# Designing a minibinder for a Nitrosomonadales cytochrome c domain-containing protein

Target sequence: MNAALPAPSPESIAARKLDPEKIKHGAAVYGKNCASCHGPNGEAMTNWREQGADGRYPPPPLDGSAHAWHHSTATLERMIREGSPDGGMPAWNGKLSDQEIGDVIVWIKTLWPDEIYDIWYKEIEGKQK

Starting binder: QDPDYSPEMFALLDRQERAAEALRARIRASGSSRSPEGRRLRRRYRRLIAEFWAQVEEWRRHQ

Structure prediction before any mutation:
């Protein structure tokens, strides 16, 4: 079972100084548009590593247990706008605004354990400058 | 999956994911992340993730 760690405490989230209104808005956008594929808590389906009969991979977890944290904010935004090359993740450009996409990513970042968030912030996001 | 990764990088990712999964399972089984055991396991998890990322960066420098 490839379960993520429990969600960070409210104190941990507050320490990240993410905009609370973006978190709230991002949660709503995620619930409406993303949760049906990625799970209500970004956990994905248990079989997400198994390639489908159509040659596509299922939606991966977004909760820090997989590869989402390997990417800067800017890269995550591009991936959402453009979708995946195999078509398994649809392109969201034109369907969600830039603000909606950004706010979803803010909410997704609240799913990440401190161990993941801290290295992402320092070594990946911080090196974008 | 990220199509830019080489077979060598993919193997590194797979090994790291297995080690991370095992350590997450131990952290969940400890019950509380605030206990001494829970805190020790989470420090190990932080070190595992940091070491993994250092390996990714080292691999990238030698491409």
């Amino acid at each position: 079972m490839n379960a993520a760690l429990p969600a960070p405490s409210p104190e941990s989230i507050a320490a990240r100084k993410l905009d609370p209104e973006k978190i709230k808005h991002g949660a709503a956008v995620y619930g409406k548009n993303c949760a049906s594929c990625h799970g209500p808590n970004g956990e994905a389906m248990t079989n997400w590593r198994e390639q489908g009969a159509d040659g596509r991979y299922p939606p991966p977890p977004l909760d820090g247990s997989a590869h989402a944290w390997h990417h800067s904010t800017a890269t995550l935004e591009r991936m959402i706008r453009e979708g995946s090359p195999d078509g398994g993740m649809p392109a969201w450009n034109g369907k969600l605004s830039d603000q909606e996409i950004g706010d979803v990513i803010v909410w997704i970042k609240t799913l990440w354990p401190d161990e993941i968030y801290d290295i992402w912030y320092k070594e990946i996001e911080g090196k974008q400058k | 999956q990220d199509p830019d990764y080489s077979p060598e990088m993919f193997a590194l990712l797979d090994r790291q994911e297995r080690a991370a999964e095992a350590l997450r399972a131990r952290i969940r089984a400890s019950g509380s992340s605030r206990s001494p055991e829970g805190r020790r396991l989470r420090r190990r998890y932080r070190r595992l993730i940091a070491e993994f990322w250092a390996q990714v960066e080292e691999w990238r420098r030698h491409q």

Every structure and binding outcome here is a prediction from a modelled interface, not a measurement.

## 1. Position 46

Problem: The binder's Arg46, in its second helix, packs against target Glu115 and forms a salt bridge with target Asp118. Is proline in place of Arg46 predicted to help, hurt or be neutral?

Solution: It hurts badly, and the starting design stays. No reliable bound arrangement emerges. Proline removes the positive charge and lacks the backbone NH a helix needs, so it probably disturbs both the salt bridge and the helix.

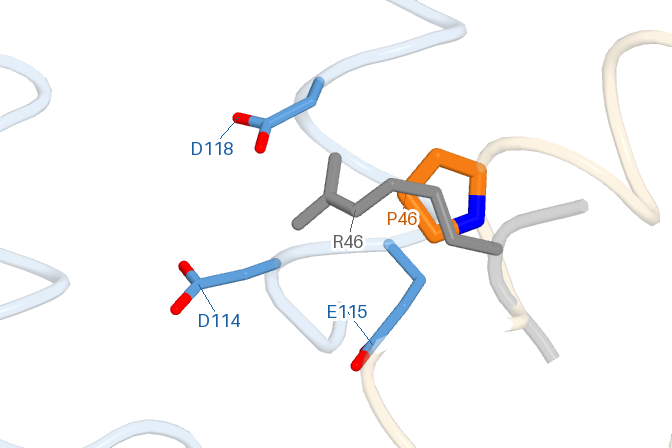
Proline (orange) in place of Arg46 (gray), laid onto the earlier pose, with target Asp114, Glu115 and Asp118 in blue. Each close-up shows one of several predicted models, with close polar atoms joined by dashes; some don't hold up in repeat predictions, and the text doesn't count them.

## 2. Position 52

Problem: Phe52, also in the second helix, rests against target Trp69 and His70. What does glutamate in its place do to predicted affinity?

Solution: It raises it greatly, and this candidate becomes the best design so far. Glu52 still touches Trp69 and adds a hydrogen bond to His70. The binder's N-terminal loop also engages, with Asp2 bonding to target His71 and Tyr5 to His70. A flexible polar side chain seems to suit this histidine-rich patch better than a bulky ring.

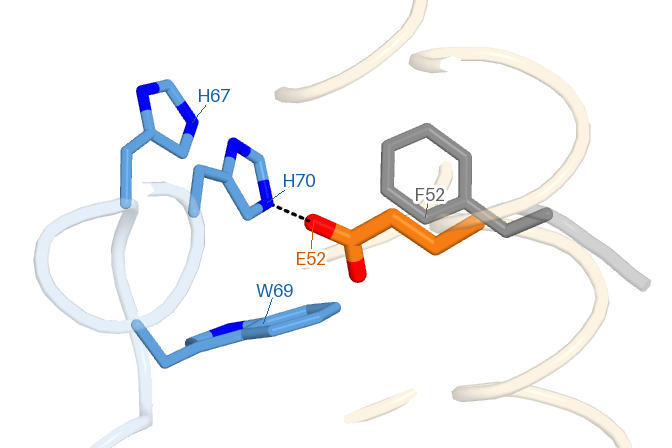
Glutamate in place of Phe52, with target His67, Trp69 and His70.

## 3. Position 17

Problem: Glu17, in the first helix, now only grazes target Arg49, Ser65 and Ala66. With glutamine in its place, is predicted binding up, down or flat?

Solution: Flat, so the substitution is not kept. Gln17 hydrogen-bonds to target His67 and the backbone of Ala66, but these new contacts bring no clear gain.

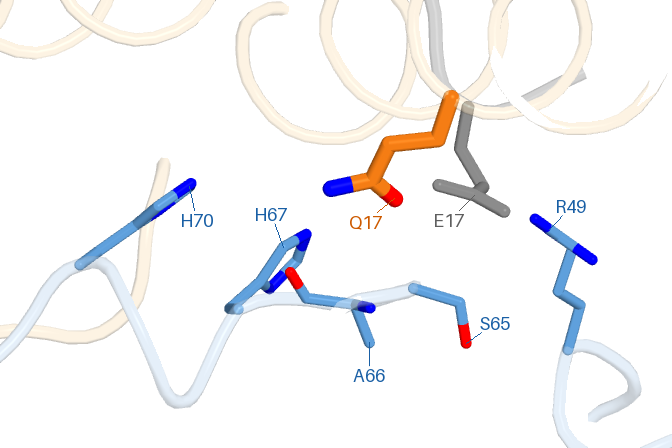
Glutamine in place of Glu17, near target Arg49, Ala66 and His67.

## 4. Positions 5, 17, 24 and 46

Problem: This candidate has phenylalanine in place of Tyr5, aspartate in place of Glu17, tyrosine in place of Arg24 and glutamine in place of Arg46. On the target, Tyr5 bonds to His70, Glu17 makes only glancing contact, Arg24 touches Ala3 and Leu5, and Arg46 pairs with Asp118. Is the set predicted to help, hurt or be neutral?

Solution: It hurts badly and is dropped. Asp17 bonds to target His67 and Tyr24 reaches target Pro6 and Pro113, but Tyr5's hydrogen bond and Arg46's salt bridge are gone. Those losses may be responsible, though neither is isolated here.

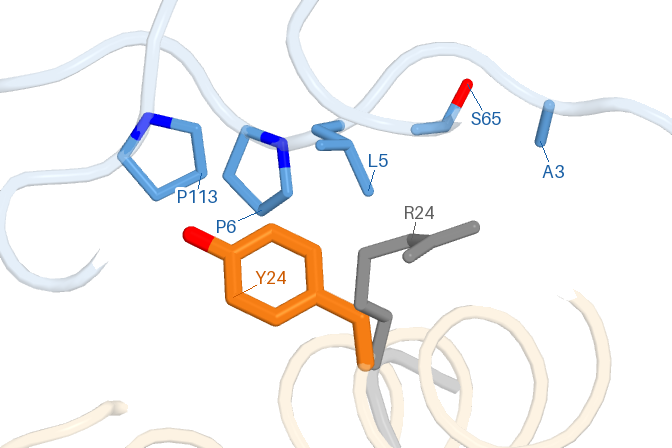
Tyrosine in place of Arg24, with target Leu5, Pro6 and Pro113.

## 5. Positions 17, 21, 52 and 57

Problem: Four glutamates change: lysine in place of Glu17, proline in place of Glu21, aspartate in place of Glu52 and serine in place of Glu57. The first two skim the target, Glu52 bonds to target His70, and Glu57 sits near the like charge of target Glu123. What happens to predicted affinity?

Solution: It falls steeply, and the set is discarded. The binder shifts, and Lys17, Asp52 and Ser57 make no lasting contact. Aspartate may be too short to reach His70, and proline may distort the first helix.

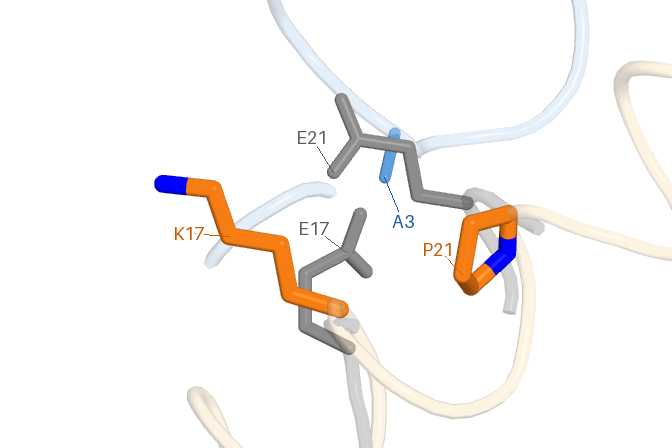
Proline in place of Glu21 and lysine in place of Glu17, near target Ala3, with the old binder laid onto the new pose.

## 6. Position 10

Problem: Phe10, in the first helix, lies against target His67. With glutamate in its place, is predicted binding up, down or flat?

Solution: Flat, and Phe10 stays. Glu10 finds no stable partner, and the binder's Asp14 loses its salt bridge to target Arg49. The aromatic contact appears dispensable.

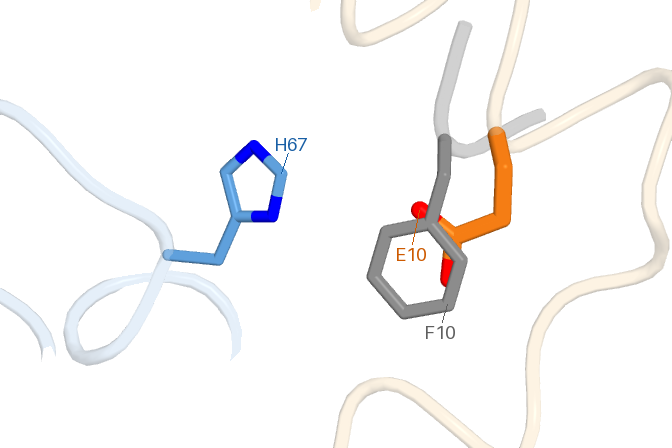
Glutamate in place of Phe10, beside target His67.

## 7. Position 52

Problem: Glu52 touches target Trp69 and bonds to target His70. Is tyrosine in its place predicted to help, hurt or be neutral?

Solution: It hurts, so Glu52 stays. Tyr52 also bonds to His70, but the binder's Leu13 and Arg60 lose their contacts with that histidine. A hydrogen bond alone is apparently not enough, and the ring may crowd its neighbours.

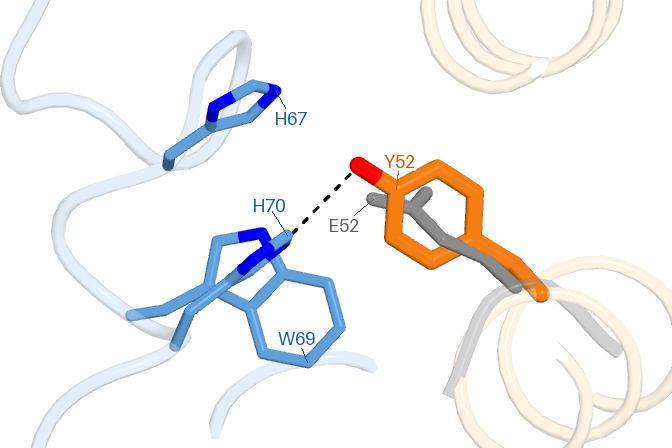
Tyrosine in place of Glu52, with target His67, Trp69 and His70.

## 8. Positions 13, 18, 24 and 25

Problem: The first helix takes tyrosine in place of Leu13, aspartate in place of Arg18, valine in place of Arg24 and methionine in place of Ala25. On the target, Leu13 touches His67 and His70, Arg18 lies near the positive Arg49, Arg24 meets Ala3 and Leu5, and Ala25 brushes Ala3. What does this do to predicted affinity?

Solution: It lowers it sharply, and none is kept. Asp18 gains a salt bridge to Arg49, but the binder moves and its loop loses the bonds to target His70 and His71. One favourable charge pair does not seem to offset that disruption.

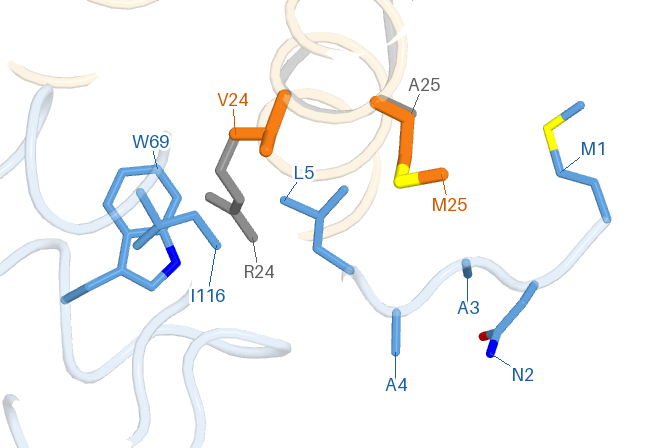
Valine in place of Arg24 and methionine in place of Ala25, near target Ala3 and Leu5, with the old binder laid onto the new pose.

## 9. Position 46

Problem: Arg46 contacts the acidic target residues Glu115 and Asp118. With isoleucine in its place, is predicted binding up, down or flat?

Solution: Down, so Arg46 stays. Ile46 still packs against Glu115 but cannot form a salt bridge with Asp118. This lone substitution suggests that the charge matters beyond simply filling space.

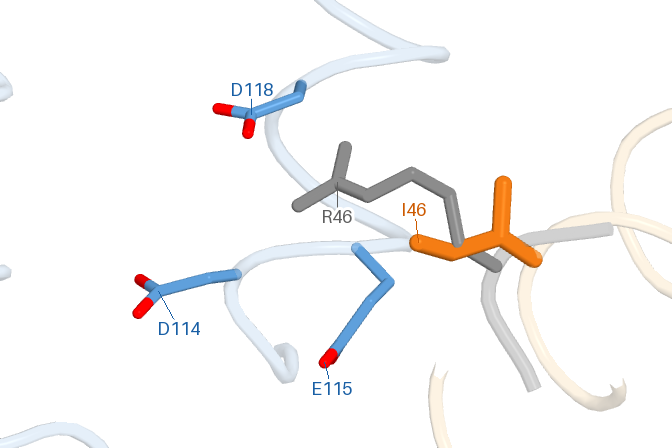
Isoleucine in place of Arg46, with target Asp114, Glu115 and Asp118.

## 10. Positions 24, 25, 45 and 50

Problem: Here we have tyrosine in place of Arg24, arginine in place of Ala25, phenylalanine in place of Tyr45 and leucine in place of Ala50. On the target, Arg24 touches Ala3 and Leu5, Tyr45 touches Leu5 and Glu115, and the alanines just reach Ala3 and Ile119, respectively. Is the set predicted to help, hurt or be neutral?

Solution: It helps, and all four join the best design so far. Tyr24 lies against target Pro6 and Pro113, while Arg25 bonds to the backbone of target Ala3 and Ala4. Phe45 covers target Pro113, Glu115 and Ile116, and Leu50 meets Ile119. Better nonpolar packing and a grip on the target's N-terminal loop may both contribute. Tyr24 also appeared in candidate 4, so a set's result need not reflect each member.

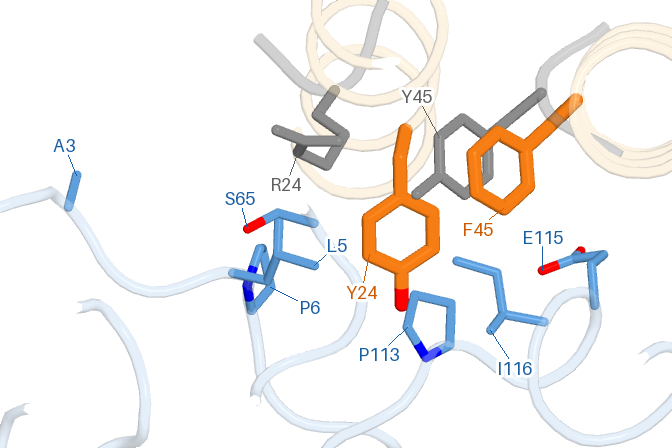
Tyrosine in place of Arg24 and phenylalanine in place of Tyr45, with target Pro6, Pro113, Glu115 and Ile116.

## 11. Positions 4, 17 and 21

Problem: Consider methionine in place of Asp4, glutamine in place of Glu17 and leucine in place of Glu21. Asp4 has no regular partner, Glu17 now touches target Ala66 and bonds to target His67, and Glu21 rests on target Leu5. What happens to predicted affinity?

Solution: It rises, and all three are carried forward. Leu21 packs against target Leu5 and Ser65, Gln17 bonds to Ala66's backbone, and Met4 has no persistent contact. Leucine is a plausible match for the nonpolar Leu5, and glutamine alone was neutral earlier, but the credit cannot be assigned.

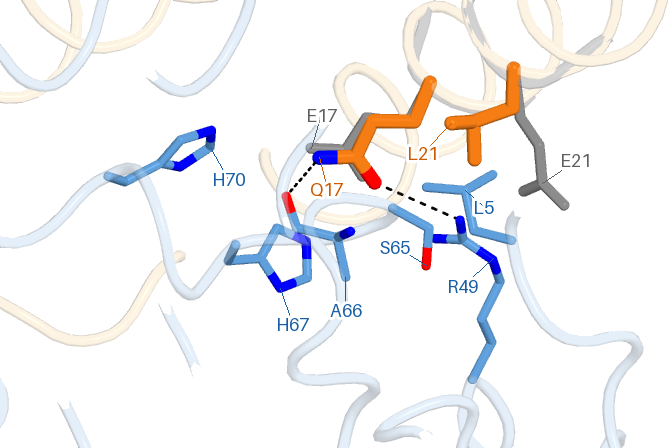
Glutamine in place of Glu17 and leucine in place of Glu21, with target Leu5, Ser65 and Ala66.

## 12. Positions 25, 45 and 60

Problem: This candidate has glutamine in place of Arg25, tyrosine in place of Phe45 and glutamate in place of Arg60. Arg25 holds the target backbone at Ala3 and Ala4, Phe45 covers target Pro113, Glu115 and Ile116, and Arg60 bonds to the backbone of target His70. Is predicted binding up, down or flat?

Solution: Down, and the set is dropped. Gln25 and Glu60 lose contact, and Tyr45 no longer touches Ile116. Glutamate cannot donate a hydrogen bond to a backbone carbonyl as arginine can, which may explain part of the decline.

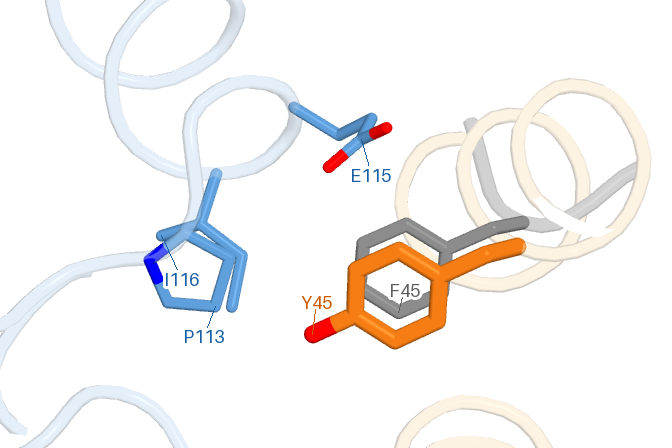
Tyrosine in place of Phe45, with target Pro113, Glu115 and Ile116.

## 13. Position 5

Problem: Tyr5, in the binder's loop, touches target His67 and His70 and bonds to the latter. Is phenylalanine in its place predicted to help, hurt or be neutral?

Solution: It hurts, so Tyr5 stays. Phe5 keeps His67 but loses His70. Only a hydroxyl separates these side chains, so its hydrogen bond likely holds the ring in place.

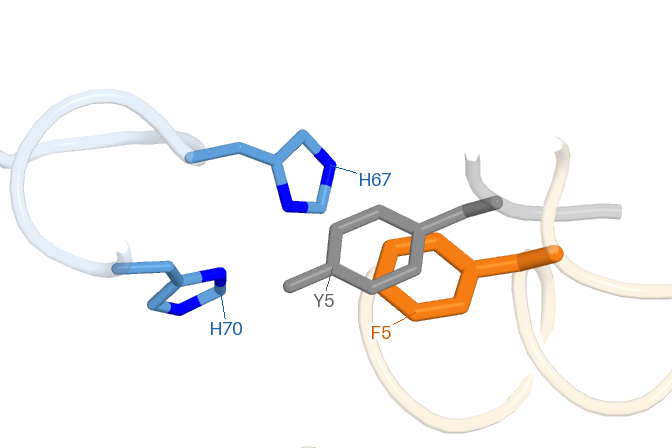
Phenylalanine in place of Tyr5, with target His67 and His70.

## 14. Positions 14, 25, 45 and 49

Problem: Take glutamate in place of Asp14, glutamine in place of Arg25, tyrosine in place of Phe45 and leucine in place of Ile49. On the target, Asp14 pairs with Arg49, Arg25 holds the N-terminal loop, Phe45 covers Pro113, Glu115 and Ile116, and Ile49 touches Trp69, Ile116 and Ile119. What does this do to predicted affinity?

Solution: It leaves it about unchanged, and nothing is adopted. Glu14 touches Arg49 without a salt bridge, and Leu49 keeps both isoleucines. Gln25 and Tyr45 lose the same contacts as in candidate 12. That points toward position 60 as the earlier trouble, unless Glu14 or Leu49 compensates here.

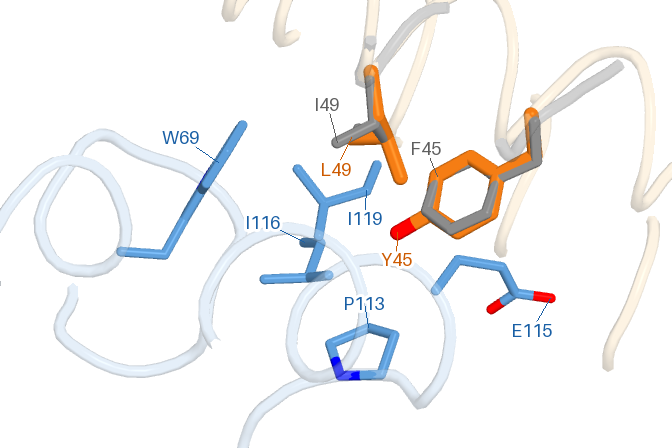
Leucine in place of Ile49 and tyrosine in place of Phe45, with target Trp69, Glu115, Ile116 and Ile119.

## 15. Position 10

Problem: Phe10 still rests on target His67, though other binder positions have changed since candidate 6. With glutamate in its place, is predicted binding up, down or flat?

Solution: Flat again, and Phe10 stays. This time Glu10 forms a salt bridge with target Arg49 and bonds to His67. Why these contacts bring no gain is unclear.

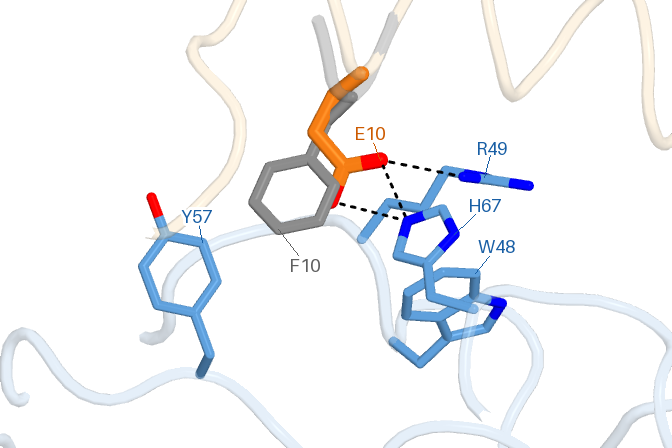
Glutamate in place of Phe10, with target Arg49 and His67.

## 16. Positions 13, 24 and 28

Problem: The substitutions are tyrosine in place of Leu13, phenylalanine in place of Tyr24 and glutamine in place of Arg28. On the target, Leu13 touches His70, Tyr24 lies against Pro6 and Pro113, and Arg28 bonds to the backbone of Pro6 and Ala7. Are they predicted to help, hurt or be neutral?

Solution: They hurt badly and are discarded. The binder slips, Phe24 loses contact and Gln28 lacks the backbone bonds. As in candidate 8, which also has Tyr13, the loop's bonds to target His70 and His71 vanish. A ring at position 13 may be too bulky, though it is never tried alone.

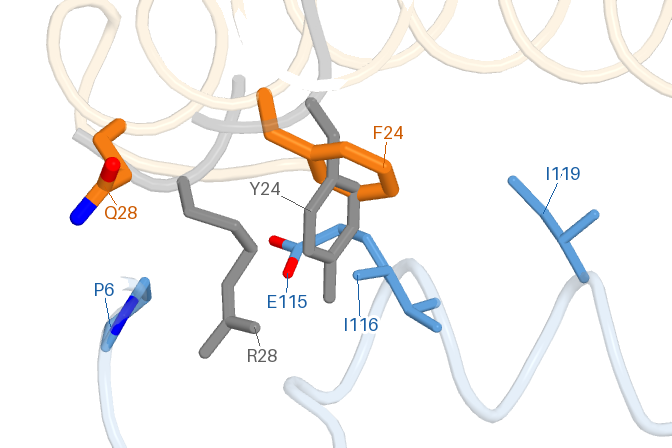
Phenylalanine in place of Tyr24 and glutamine in place of Arg28, near target Pro6 and Ile116, with the old binder laid onto the new pose.

## 17. Positions 17, 45 and 52

Problem: Now put lysine in place of Gln17, valine in place of Phe45 and leucine in place of Glu52. Gln17 bonds to target Ala66, Phe45 covers the patch around target Ile116, and Glu52 bonds to target His70. What happens to predicted affinity?

Solution: It drops steeply, and none is kept. The binder docks differently, with all three new residues out of steady contact. Valine offers less surface and leucine has no polar tip, so several anchors probably go at once.

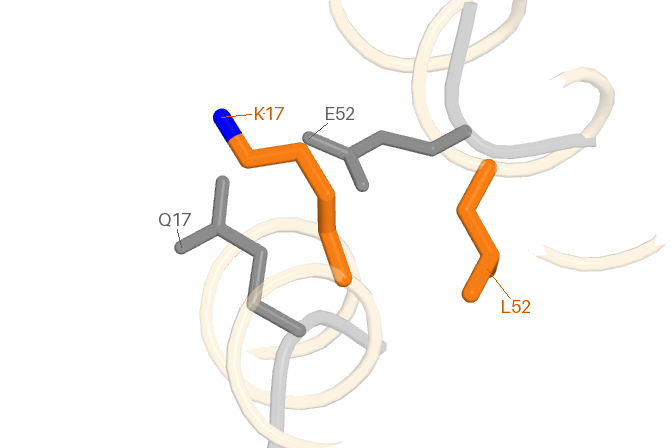
Lysine in place of Gln17 and leucine in place of Glu52, with the old binder laid onto the new pose and no target residue near enough to draw.

## 18. Positions 4, 13 and 18

Problem: This candidate has leucine in place of Met4, threonine in place of Leu13 and glutamine in place of Arg18. Met4 has no regular partner, Leu13 touches target His70, and Arg18 sits near target Arg49. Is predicted binding up, down or flat?

Solution: Far down, and the set is dropped. The like-charge pairing is gone, Leu4 finds target Met79 and Thr13 bonds to target His67. However, the binder's Asp2 and Tyr5 lose their bonds to target His71 and His70, which likely outweighs those gains.

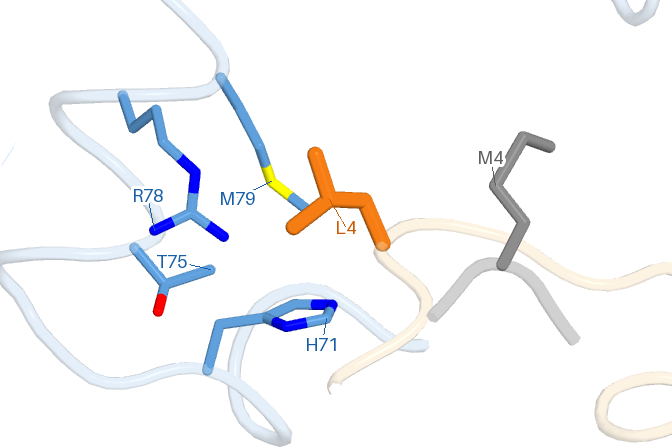
Leucine in place of Met4, near target His71 and Met79, with the old binder laid onto the new pose.

## 19. Positions 2, 42, 46 and 53

Problem: Consider tyrosine in place of Asp2, lysine in place of both Arg42 and Arg46, and glycine in place of Trp53. On the target, Asp2 bonds to His71, the arginines pair with Glu115 and Asp118, and Trp53 spans Trp69, His70, Glu123 and Ile124. Is the set predicted to help, hurt or be neutral?

Solution: It hurts badly and is discarded. The model finds no convincing placement for the binder. The lysines preserve charge, while glycine removes a large contact surface and tends to weaken helices. That makes it a likely culprit, though not an isolated one.

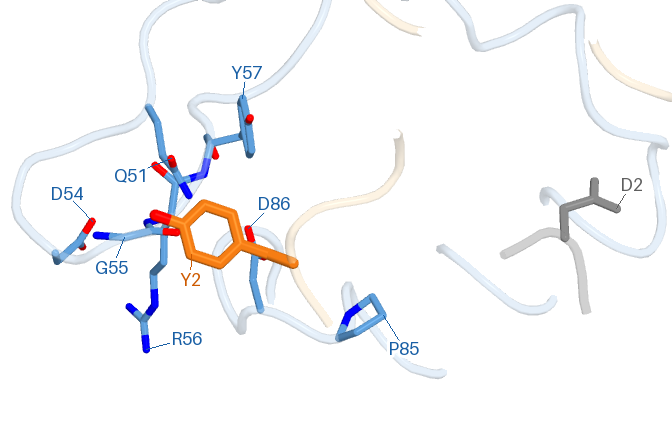
Tyrosine in place of Asp2, laid onto the earlier pose, near target Asp54, Arg56 and Tyr57.

## The best design and what the target favors

Candidate 11 is the best overall, with a confidently modelled interface and far better predicted binding than the start. It carries Met4, Gln17, Leu21, Tyr24, Arg25, Phe45, Leu50 and Glu52.

Final binder: QDPMYSPEMFALLDRQQRAALALYRRIRASGSSRSPEGRRLRRRFRRLILEEWAQVEEWRRHQ

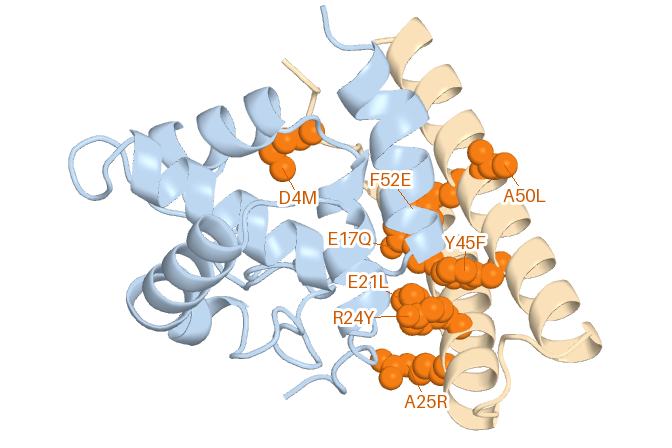
The final complex, with the target in pale blue, the binder in pale orange and side chains changed from the start as orange spheres.

The predictions favor polar partners for the target's histidines. Single substitutions support the binder's Glu52 and Tyr5 at target His70, and Asp2, Leu13 and Arg60 add contacts around target His70 and His71. They also support Arg46 opposite target Asp118, alongside Arg42's salt bridge to target Glu115.

With less direct evidence, they favor large nonpolar side chains at binder positions 45, 49, 50 and 53, covering target Trp69, Pro113, Ile116, Ile119 and Ile124. Along the target's N-terminal loop, the favored design packs with Leu21 and Tyr24 and holds the backbone with Arg25 and Arg28. Position 10 accepts phenylalanine or glutamate.

The predictions disfavor proline within the helices, an aromatic ring at position 52, loss of charge at position 46 and loss of Tyr5's hydroxyl. They also disfavor combinations that strip away Trp53 or pull the binder's loop off the histidines, even when new contacts appear elsewhere.